# Fitting a minibinder to a bacterial mRNA interferase

The surface this binder covers on a bacterial mRNA interferase is mostly one helix, where small and branched hydrophobic side chains lie among acidic ones, with a loop alongside. The 83-residue minibinder starts with two helices against it.

Target sequence: MKSYIPKQGDFVVATFDPQTGHEQAGRRPALVISKQDFNQATGLAMICPVTNTNRHFSFHVTIPENDNLTGFIMVEQIKSLDIKARKVRHIGSADNEVLAEVLAILDACIY

Starting binder: GDDEEEEERKERMKKFMRSVFRSLKRYMRRAAAEAAGEKGEAEISKADFMAALNRFLARQTVGVPDYLSAEELLALMEEVYDE

The two are predicted to dock like this:
């Protein structure tokens, strides 16, 4: 049976551990940021979680209504997850424009 | 003082948004090149750039509108396009 290998721009659902601070917990949607070759080679996926809560001081991107997912992509909450251990499962794909917006915010955070 | 801290915070947000707009311009130019079957970056129209940035701003959280006015954002978008 072939395992799902996340690709950049996929929306997934994954299990997040309970955390203190600003991190999300439970079964939550997320946007995959890392490229498929990296994900396959490492067994990891770098993701930005999605929340239904609009928060202050966050660089969030609103998911368009015509997607099968609603919410806000929390770019500042990017993290790496083990694909198998966190039960990462595909639920959709982001529009290329939404992905570009998230990547642009990430670029601005780093450079 | 307090006024100076607010001006510094506003300037930092402006620098950050300028960087985001520059990155968006690059991603759009790469997408345009790919659509034309070319490598690298291709030219994009001002109308397309402005429309894309306005869609981006509409997707942003309340934080960005709290720091920069619509006039300031428009000026920044035009500055980045002209670069």
């Amino acid at each position: 049976m072939k395992s799902y290998i996340p690709k950049q721009g996929d929306f997934v659902v994954a299990t997040f551990d309970p955390q203190t601070g600003h991190e999300q917990a439970g079964r939550r949607p997320a946007l995959v940021i890392s490229k498929q070759d990296f994900n396959q080679a490492t067994g990891l996926a770098m993701i930005c979680p999605v929340t239904n809560t609009n928060r202050h001081f966050s660089f969030h991107v609103t998911i368009p209504e015509n997607d099968n997912l609603t919410g806000f992509i929390m770019v500042e909450q990017i993290k790496s997850l083990d694909i198998k251990a966190r039960k990462v499962r595909h639920i959709g794909s982001a529009d290329n424009e939404v992905l570009a917006e998230v990547l642009a915010i990430l670029d601005a955070c780093i450079y | 003082g307090d006024d100076e801290e607010e001006e510094e915070r506003k300037e930092r947000m402006k620098k950050f948004m300028r960087s985001v707009f520059r990155s968006l311009k690059r991603y759009m130019r790469r997408a345009a090149a790919e659509a034309a079957g070319e490598k690298g970056e291709a030219e994009i129209s001002k109308a397309d750039f402005m429309a894309a940035l306005n869609r981006f701003l509409a997707r942003q959280t309340v934080g960005v509108p709290d720091y920069l006015s619509a006039e300031e954002l428009l000026a920044l978008m035009e500055e980045v396009y002209d670069e």

All complexes here are modeled, and the binding outcomes drawn from them are predictions rather than measurements. Each trial is compared with the baseline, the best design so far.

## Tyrosine 27 to leucine, alanine 52 to serine, arginine 59 to tyrosine, valine 62 to asparagine

How does this variant compare with the starting design? It probably underperforms by far, and no reliable bound arrangement emerges. In the baseline, binder Tyr27 hydrogen-bonds to target Asp107, and binder Arg59 forms salt bridges with target Glu97 and Glu101. Losing these partners for the acids may explain the drop, though four simultaneous replacements obscure the cause.

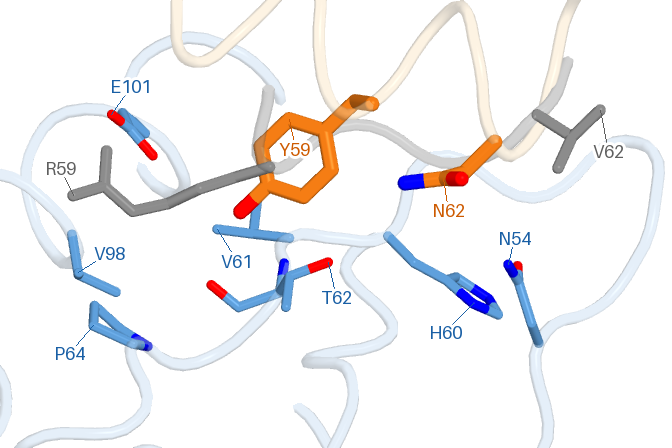
Arginine 59 to tyrosine and valine 62 to asparagine, overlaid on the baseline pose, with old side chains gray, new ones orange and target residues, including Thr62 and Glu101, blue. The close-ups each come from a single predicted structure, whose polar contacts are dashed; the discussion ignores those that don't recur across predictions.

## Valine 20 to lysine, tyrosine 27 to glutamate

Is this pair an improvement or a regression? A large predicted regression, with no dependable placement. Binder Val20 normally rests against target Ile105, so lysine probably brings charge into a hydrophobic contact, while binder Glu27 may repel target Asp107.

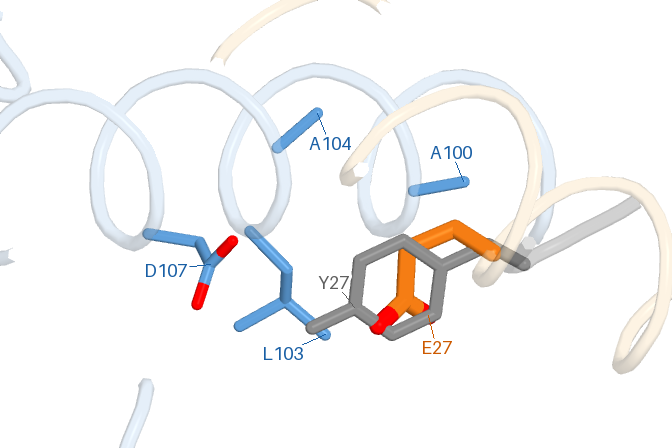
Tyrosine 27 to glutamate, near target Leu103 and Asp107.

## Tyrosine 27 to arginine, glutamate 38 to leucine

Does this variant lose affinity? No, it is predicted to gain affinity, and both replacements are kept. On the binder's first helix, Arg27 still lies against target Ala100 and Leu103 but trades tyrosine's hydrogen bond to Asp107 for a salt bridge. Binder Ser23 also gains a hydrogen bond to that aspartate. Charge pairing is a plausible explanation, although binder Leu38, a loop residue without lasting target contact, is not tested separately.

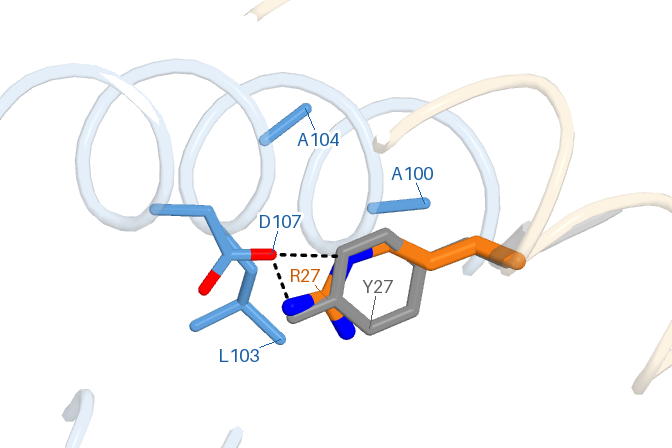
Tyrosine 27 to arginine, near target Ala100, Leu103 and Asp107.

## Methionine 17 to leucine, serine 19 to lysine, glutamate 34 to lysine, aspartate 48 to glutamate

Should this variant be a priority to make? Yes, predicted binding rises, and it becomes the baseline. Binder Lys19 keeps serine's contact with target Ala108 and reaches on to Tyr111, hydrogen-bonding to its backbone. The other three make no persistent contact. The longer reach may help, as may added positive charge facing an acidic site.

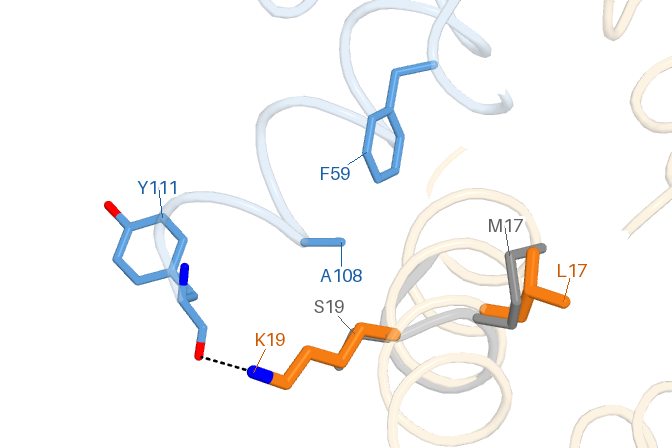
Serine 19 to lysine and methionine 17 to leucine, with target Phe59, Ala108 and Tyr111.

## Arginine 26 to leucine, arginine 27 to tyrosine

Does the binder now hold on more or less avidly? Less avidly, the prediction suggests. Both binder arginines form salt bridges with target Asp107. Leucine loses touch with the target, tyrosine offers the acid only a hydrogen bond, and binder Ser23 lets go of it too. This aspartate appears to prefer positive neighbors.

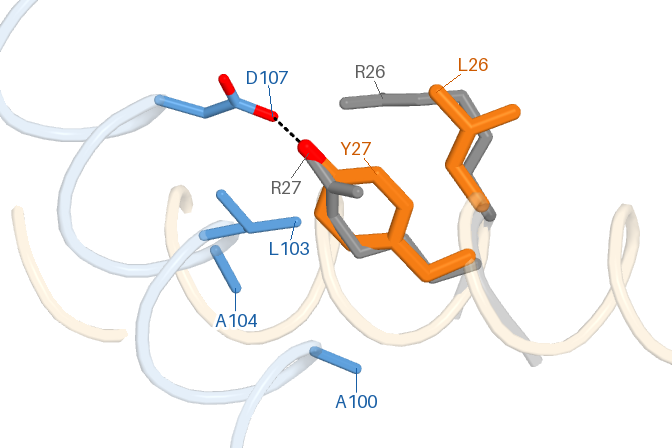
Arginine 27 to tyrosine and arginine 26 to leucine, near target Ala104 and Asp107.

## Phenylalanine 16 to glutamine, leucine 24 to glutamate, arginine 27 to leucine, arginine 59 to asparagine

How does this set fare against the baseline? It probably falls far short, and its position on the target is uncertain. Binder Phe16 ordinarily nestles against target Phe59, Ala108 and Cys109, and binder Leu24 against target Ala100, Glu101 and Ala104. Making both polar while removing two arginines likely undermines packing and charge pairing together.

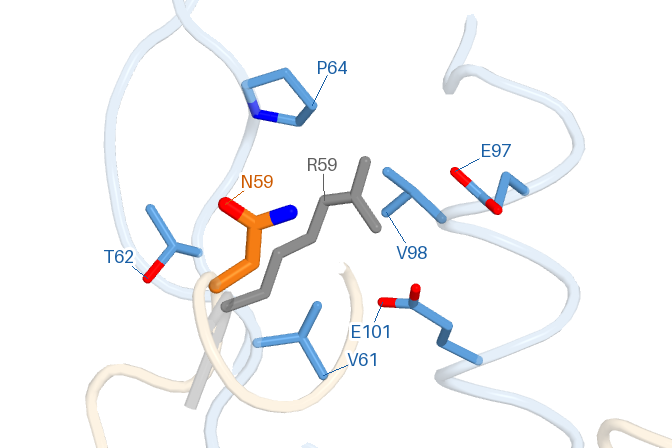
Arginine 59 to asparagine, overlaid on the baseline pose near target Glu97 and Glu101.

## Phenylalanine 16 to tyrosine, arginine 59 to phenylalanine

Are these replacements a step forward or back? A long step back in predicted binding, without a credible complex. Phenylalanine cannot reproduce the salt bridges of Arg59 on the binder's second helix, and tyrosine adds a hydroxyl to a largely nonpolar patch. Either could be responsible.

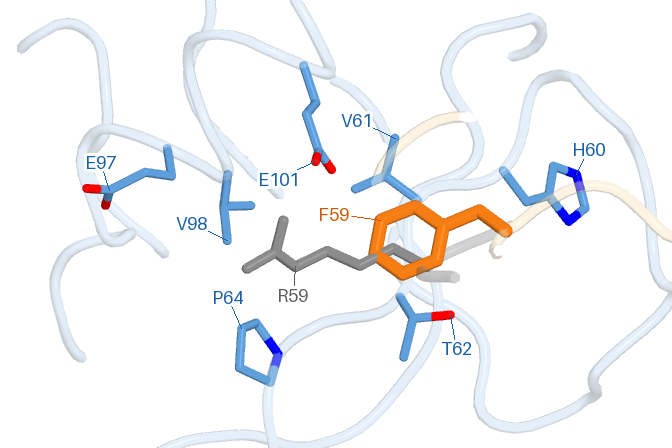
Arginine 59 to phenylalanine, near target Glu97, Val98 and Glu101.

## Phenylalanine 16 to tyrosine, leucine 24 to lysine

Does this pair cost affinity? Yes, much of the predicted affinity is lost, and the binder finds no convincing seat. Lysine might seem suited to nearby target Glu101, but binder Leu24 provides close packing between helices, where burying a charge is probably costly. The tyrosine may share the blame.

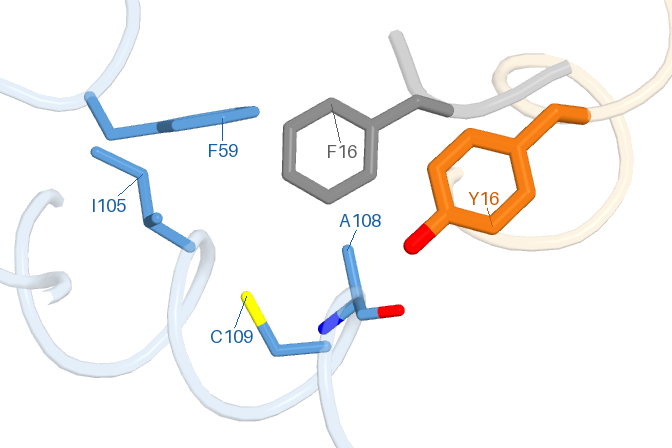
Phenylalanine 16 to tyrosine, overlaid on the baseline pose near target Phe59 and Cys109.

## Phenylalanine 16 to tyrosine, arginine 27 to valine

Does this variant deserve priority? No, computed binding falls steeply, with no trustworthy complex. Valine cannot pair with target Asp107. Binder Tyr16 has now accompanied three large losses, which casts suspicion on its hydroxyl, but each time another interface residue also changes.

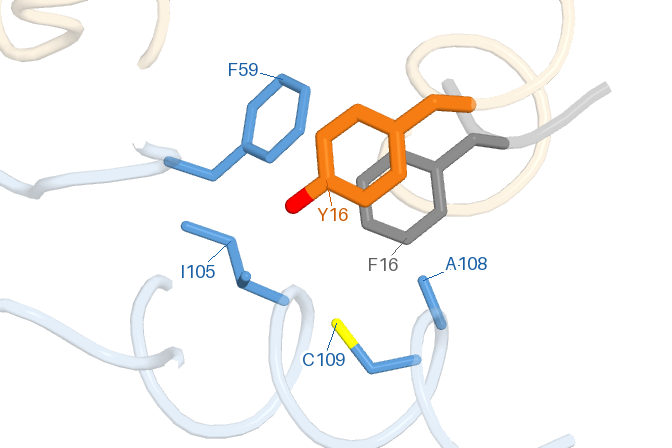
Phenylalanine 16 to tyrosine, near target Phe59, Ala108 and Cys109.

## Glutamine 60 to methionine, glutamate 78 to threonine

Is binding tighter or looser afterward? Apparently neither; predicted binding is about level, and neither replacement is kept. In the binder's loop, Met60 settles against target Ser58, and binder Thr61 gains a backbone hydrogen bond with target His60. Binder Thr78, on the third helix, does not engage the target. New contacts need not bring a gain.

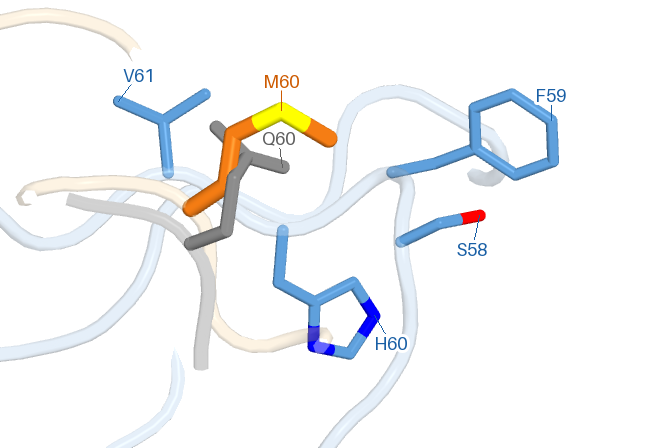
Glutamine 60 to methionine, near target Ser58 and His60.

## Glycine 63 to isoleucine, proline 65 to serine

How does this variant measure up to the baseline? It probably outperforms it, and both replacements carry forward. Unlike the glycine, binder Ile63 forms a backbone-to-backbone hydrogen bond with target His56, and the bond between binder Thr61 and target His60 appears again. Binder position 65 has no stable contact before or after. Since the new bonds use backbone atoms, exchanging flexible glycine and constrained proline may favor a loop shape that fits the target's loop.

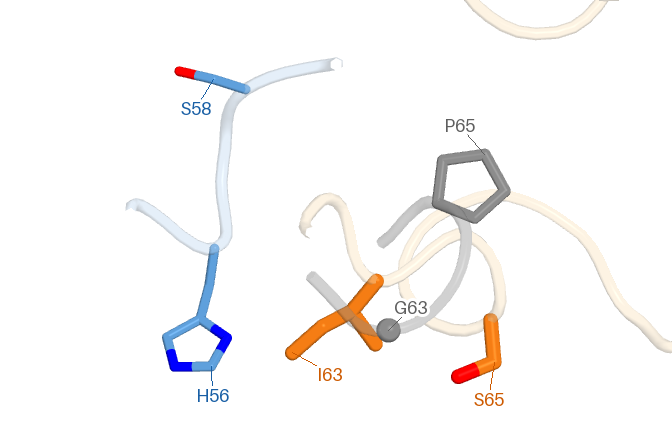
Glycine 63 to isoleucine and proline 65 to serine, with target His56 and Ser58.

## Phenylalanine 56 to tyrosine, arginine 59 to valine

Do these replacements improve or impair binding? They are predicted to impair it severely, leaving the complex ill-defined. Binder Phe56 lies against target Glu101 and Ile105, where a hydroxyl may fit poorly, and valine lacks the reach and charge of binder Arg59.

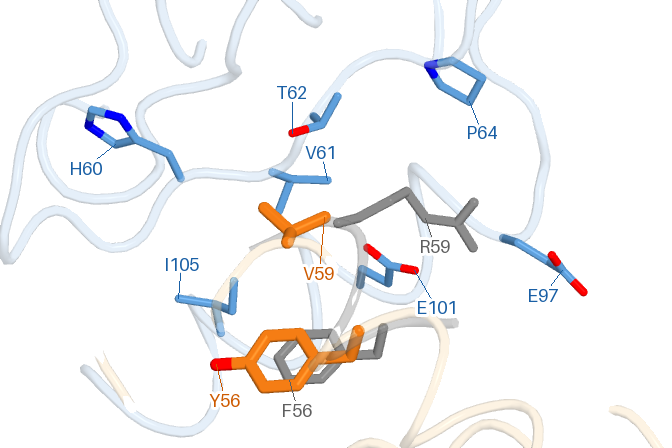
Arginine 59 to valine and phenylalanine 56 to tyrosine, near target Glu97, Glu101 and Ile105.

## Glutamate 11 to arginine, glutamate 71 to alanine

Is affinity lost here? No, predicted affinity is roughly preserved, and the baseline stands. These positions, on the binder's first and third helices, make no consistent target contact in either form. Simply making the binder more positive seems insufficient.

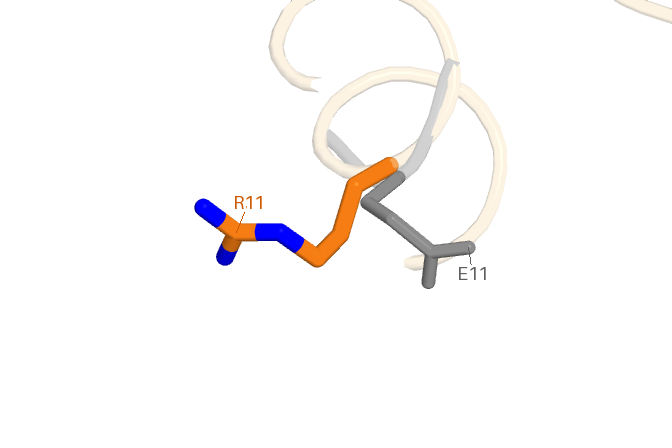
Glutamate 11 to arginine, with no target residue near enough to draw.

## Leucine 17 to phenylalanine, leucine 24 to arginine

Should this design move up the queue? No, expected binding drops sharply. Binder Leu17 by now touches target Phe59, a contact phenylalanine loses. Binder Arg24 gives up leucine's packing against target Glu101 and Ala104 for a salt bridge with Glu97. Binder Val20 also parts from target Ile105, and binder Arg27 loses its bridge to target Asp107. The new ion pair apparently cannot repay the disrupted fit.

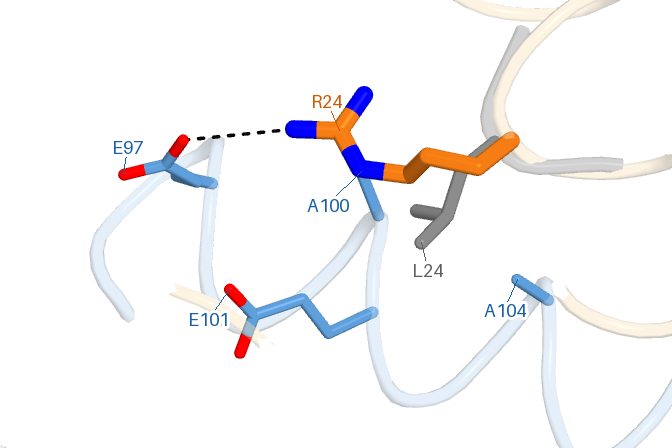
Leucine 24 to arginine, near target Glu97, Glu101 and Ala104.

## Valine 20 to threonine, threonine 61 to alanine

Does this variant bind more or less avidly? Less avidly, according to the model. Binder Thr20 keeps valine's contacts with target Ala104 and Ile105 but brings a hydroxyl to that nonpolar spot. Binder Ala61 retains the backbone bond with target His60 and gains contact with His56, yet loses threonine's hydrogen bonds to the target backbone at Arg55, Ser58 and His60. Either replacement could account for the decline.

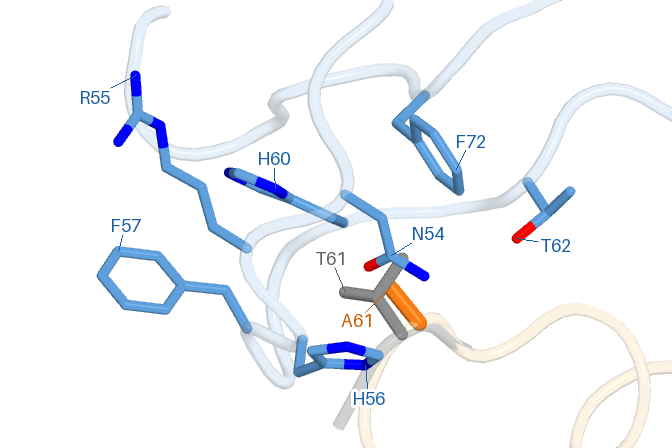
Threonine 61 to alanine, near target Arg55, His56 and His60.

## Phenylalanine 16 to histidine, lysine 19 to histidine, leucine 24 to phenylalanine, arginine 55 to histidine

How does this combination compare with the baseline? It probably does far worse, with no reliable docking. Histidine is more polar than binder Phe16 and, being mostly neutral, a poor substitute for binder Arg55 opposite target Glu97. Binder Phe24 may crowd target Ala104, and binder His19 may alter the contact with target Ala108. Their effects cannot be separated.

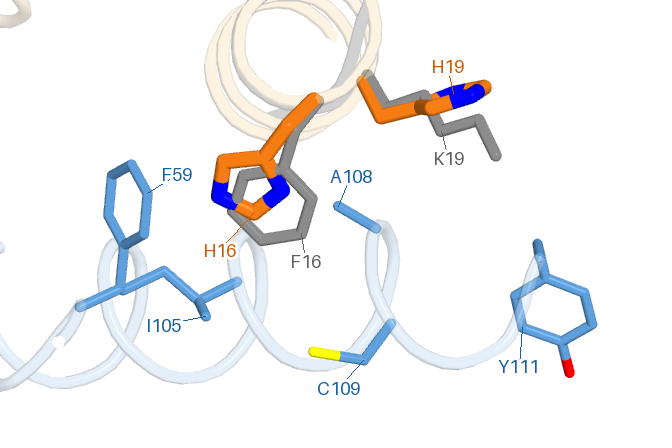
Phenylalanine 16 to histidine and lysine 19 to histidine, overlaid on the baseline pose near target Phe59 and Ala108.

## What this target wants

The best design is predicted to bind far better than the start. It carries Leu17, Lys19, Arg27, Lys34, Leu38, Glu48, Ile63 and Ser65.

Final binder: GDDEEEEERKERMKKFLRKVFRSLKRRMRRAAAKAAGLKGEAEISKAEFMAALNRFLARQTVIVSDYLSAEELLALMEEVYDE

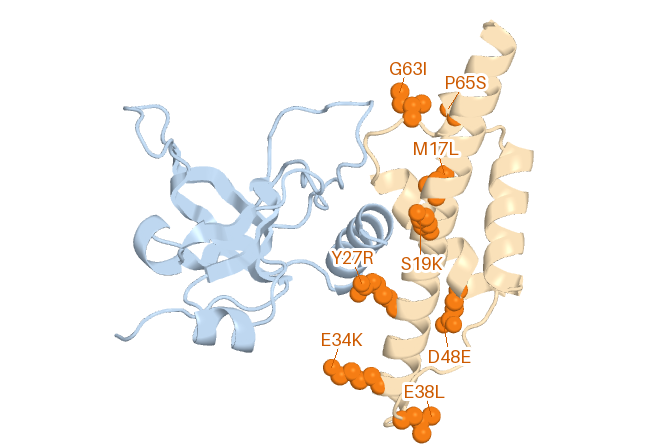
The final complex, with the target pale blue, the binder pale orange and side chains that differ from the start as orange spheres.

The predictions favor a nonpolar center, with binder Phe16 and Leu17 against target Phe59, and binder Val20, Leu24 and Phe56 over the target helix around Ala104 and Ile105. Around it they favor arginines facing acids: binder Arg27, supported by Ser23, at target Asp107, binder Arg55 at target Glu97, and binder Arg59 between target Glu97 and Glu101. They also favor a binder loop, Thr61 through Ile63, that hydrogen-bonds along the target's loop backbone, with threonine's hydroxyl taking part.

They disfavor charges or hydroxyls in the nonpolar center and the removal of those arginines. Because every trial combines replacements, these preferences are inferences from recurring patterns.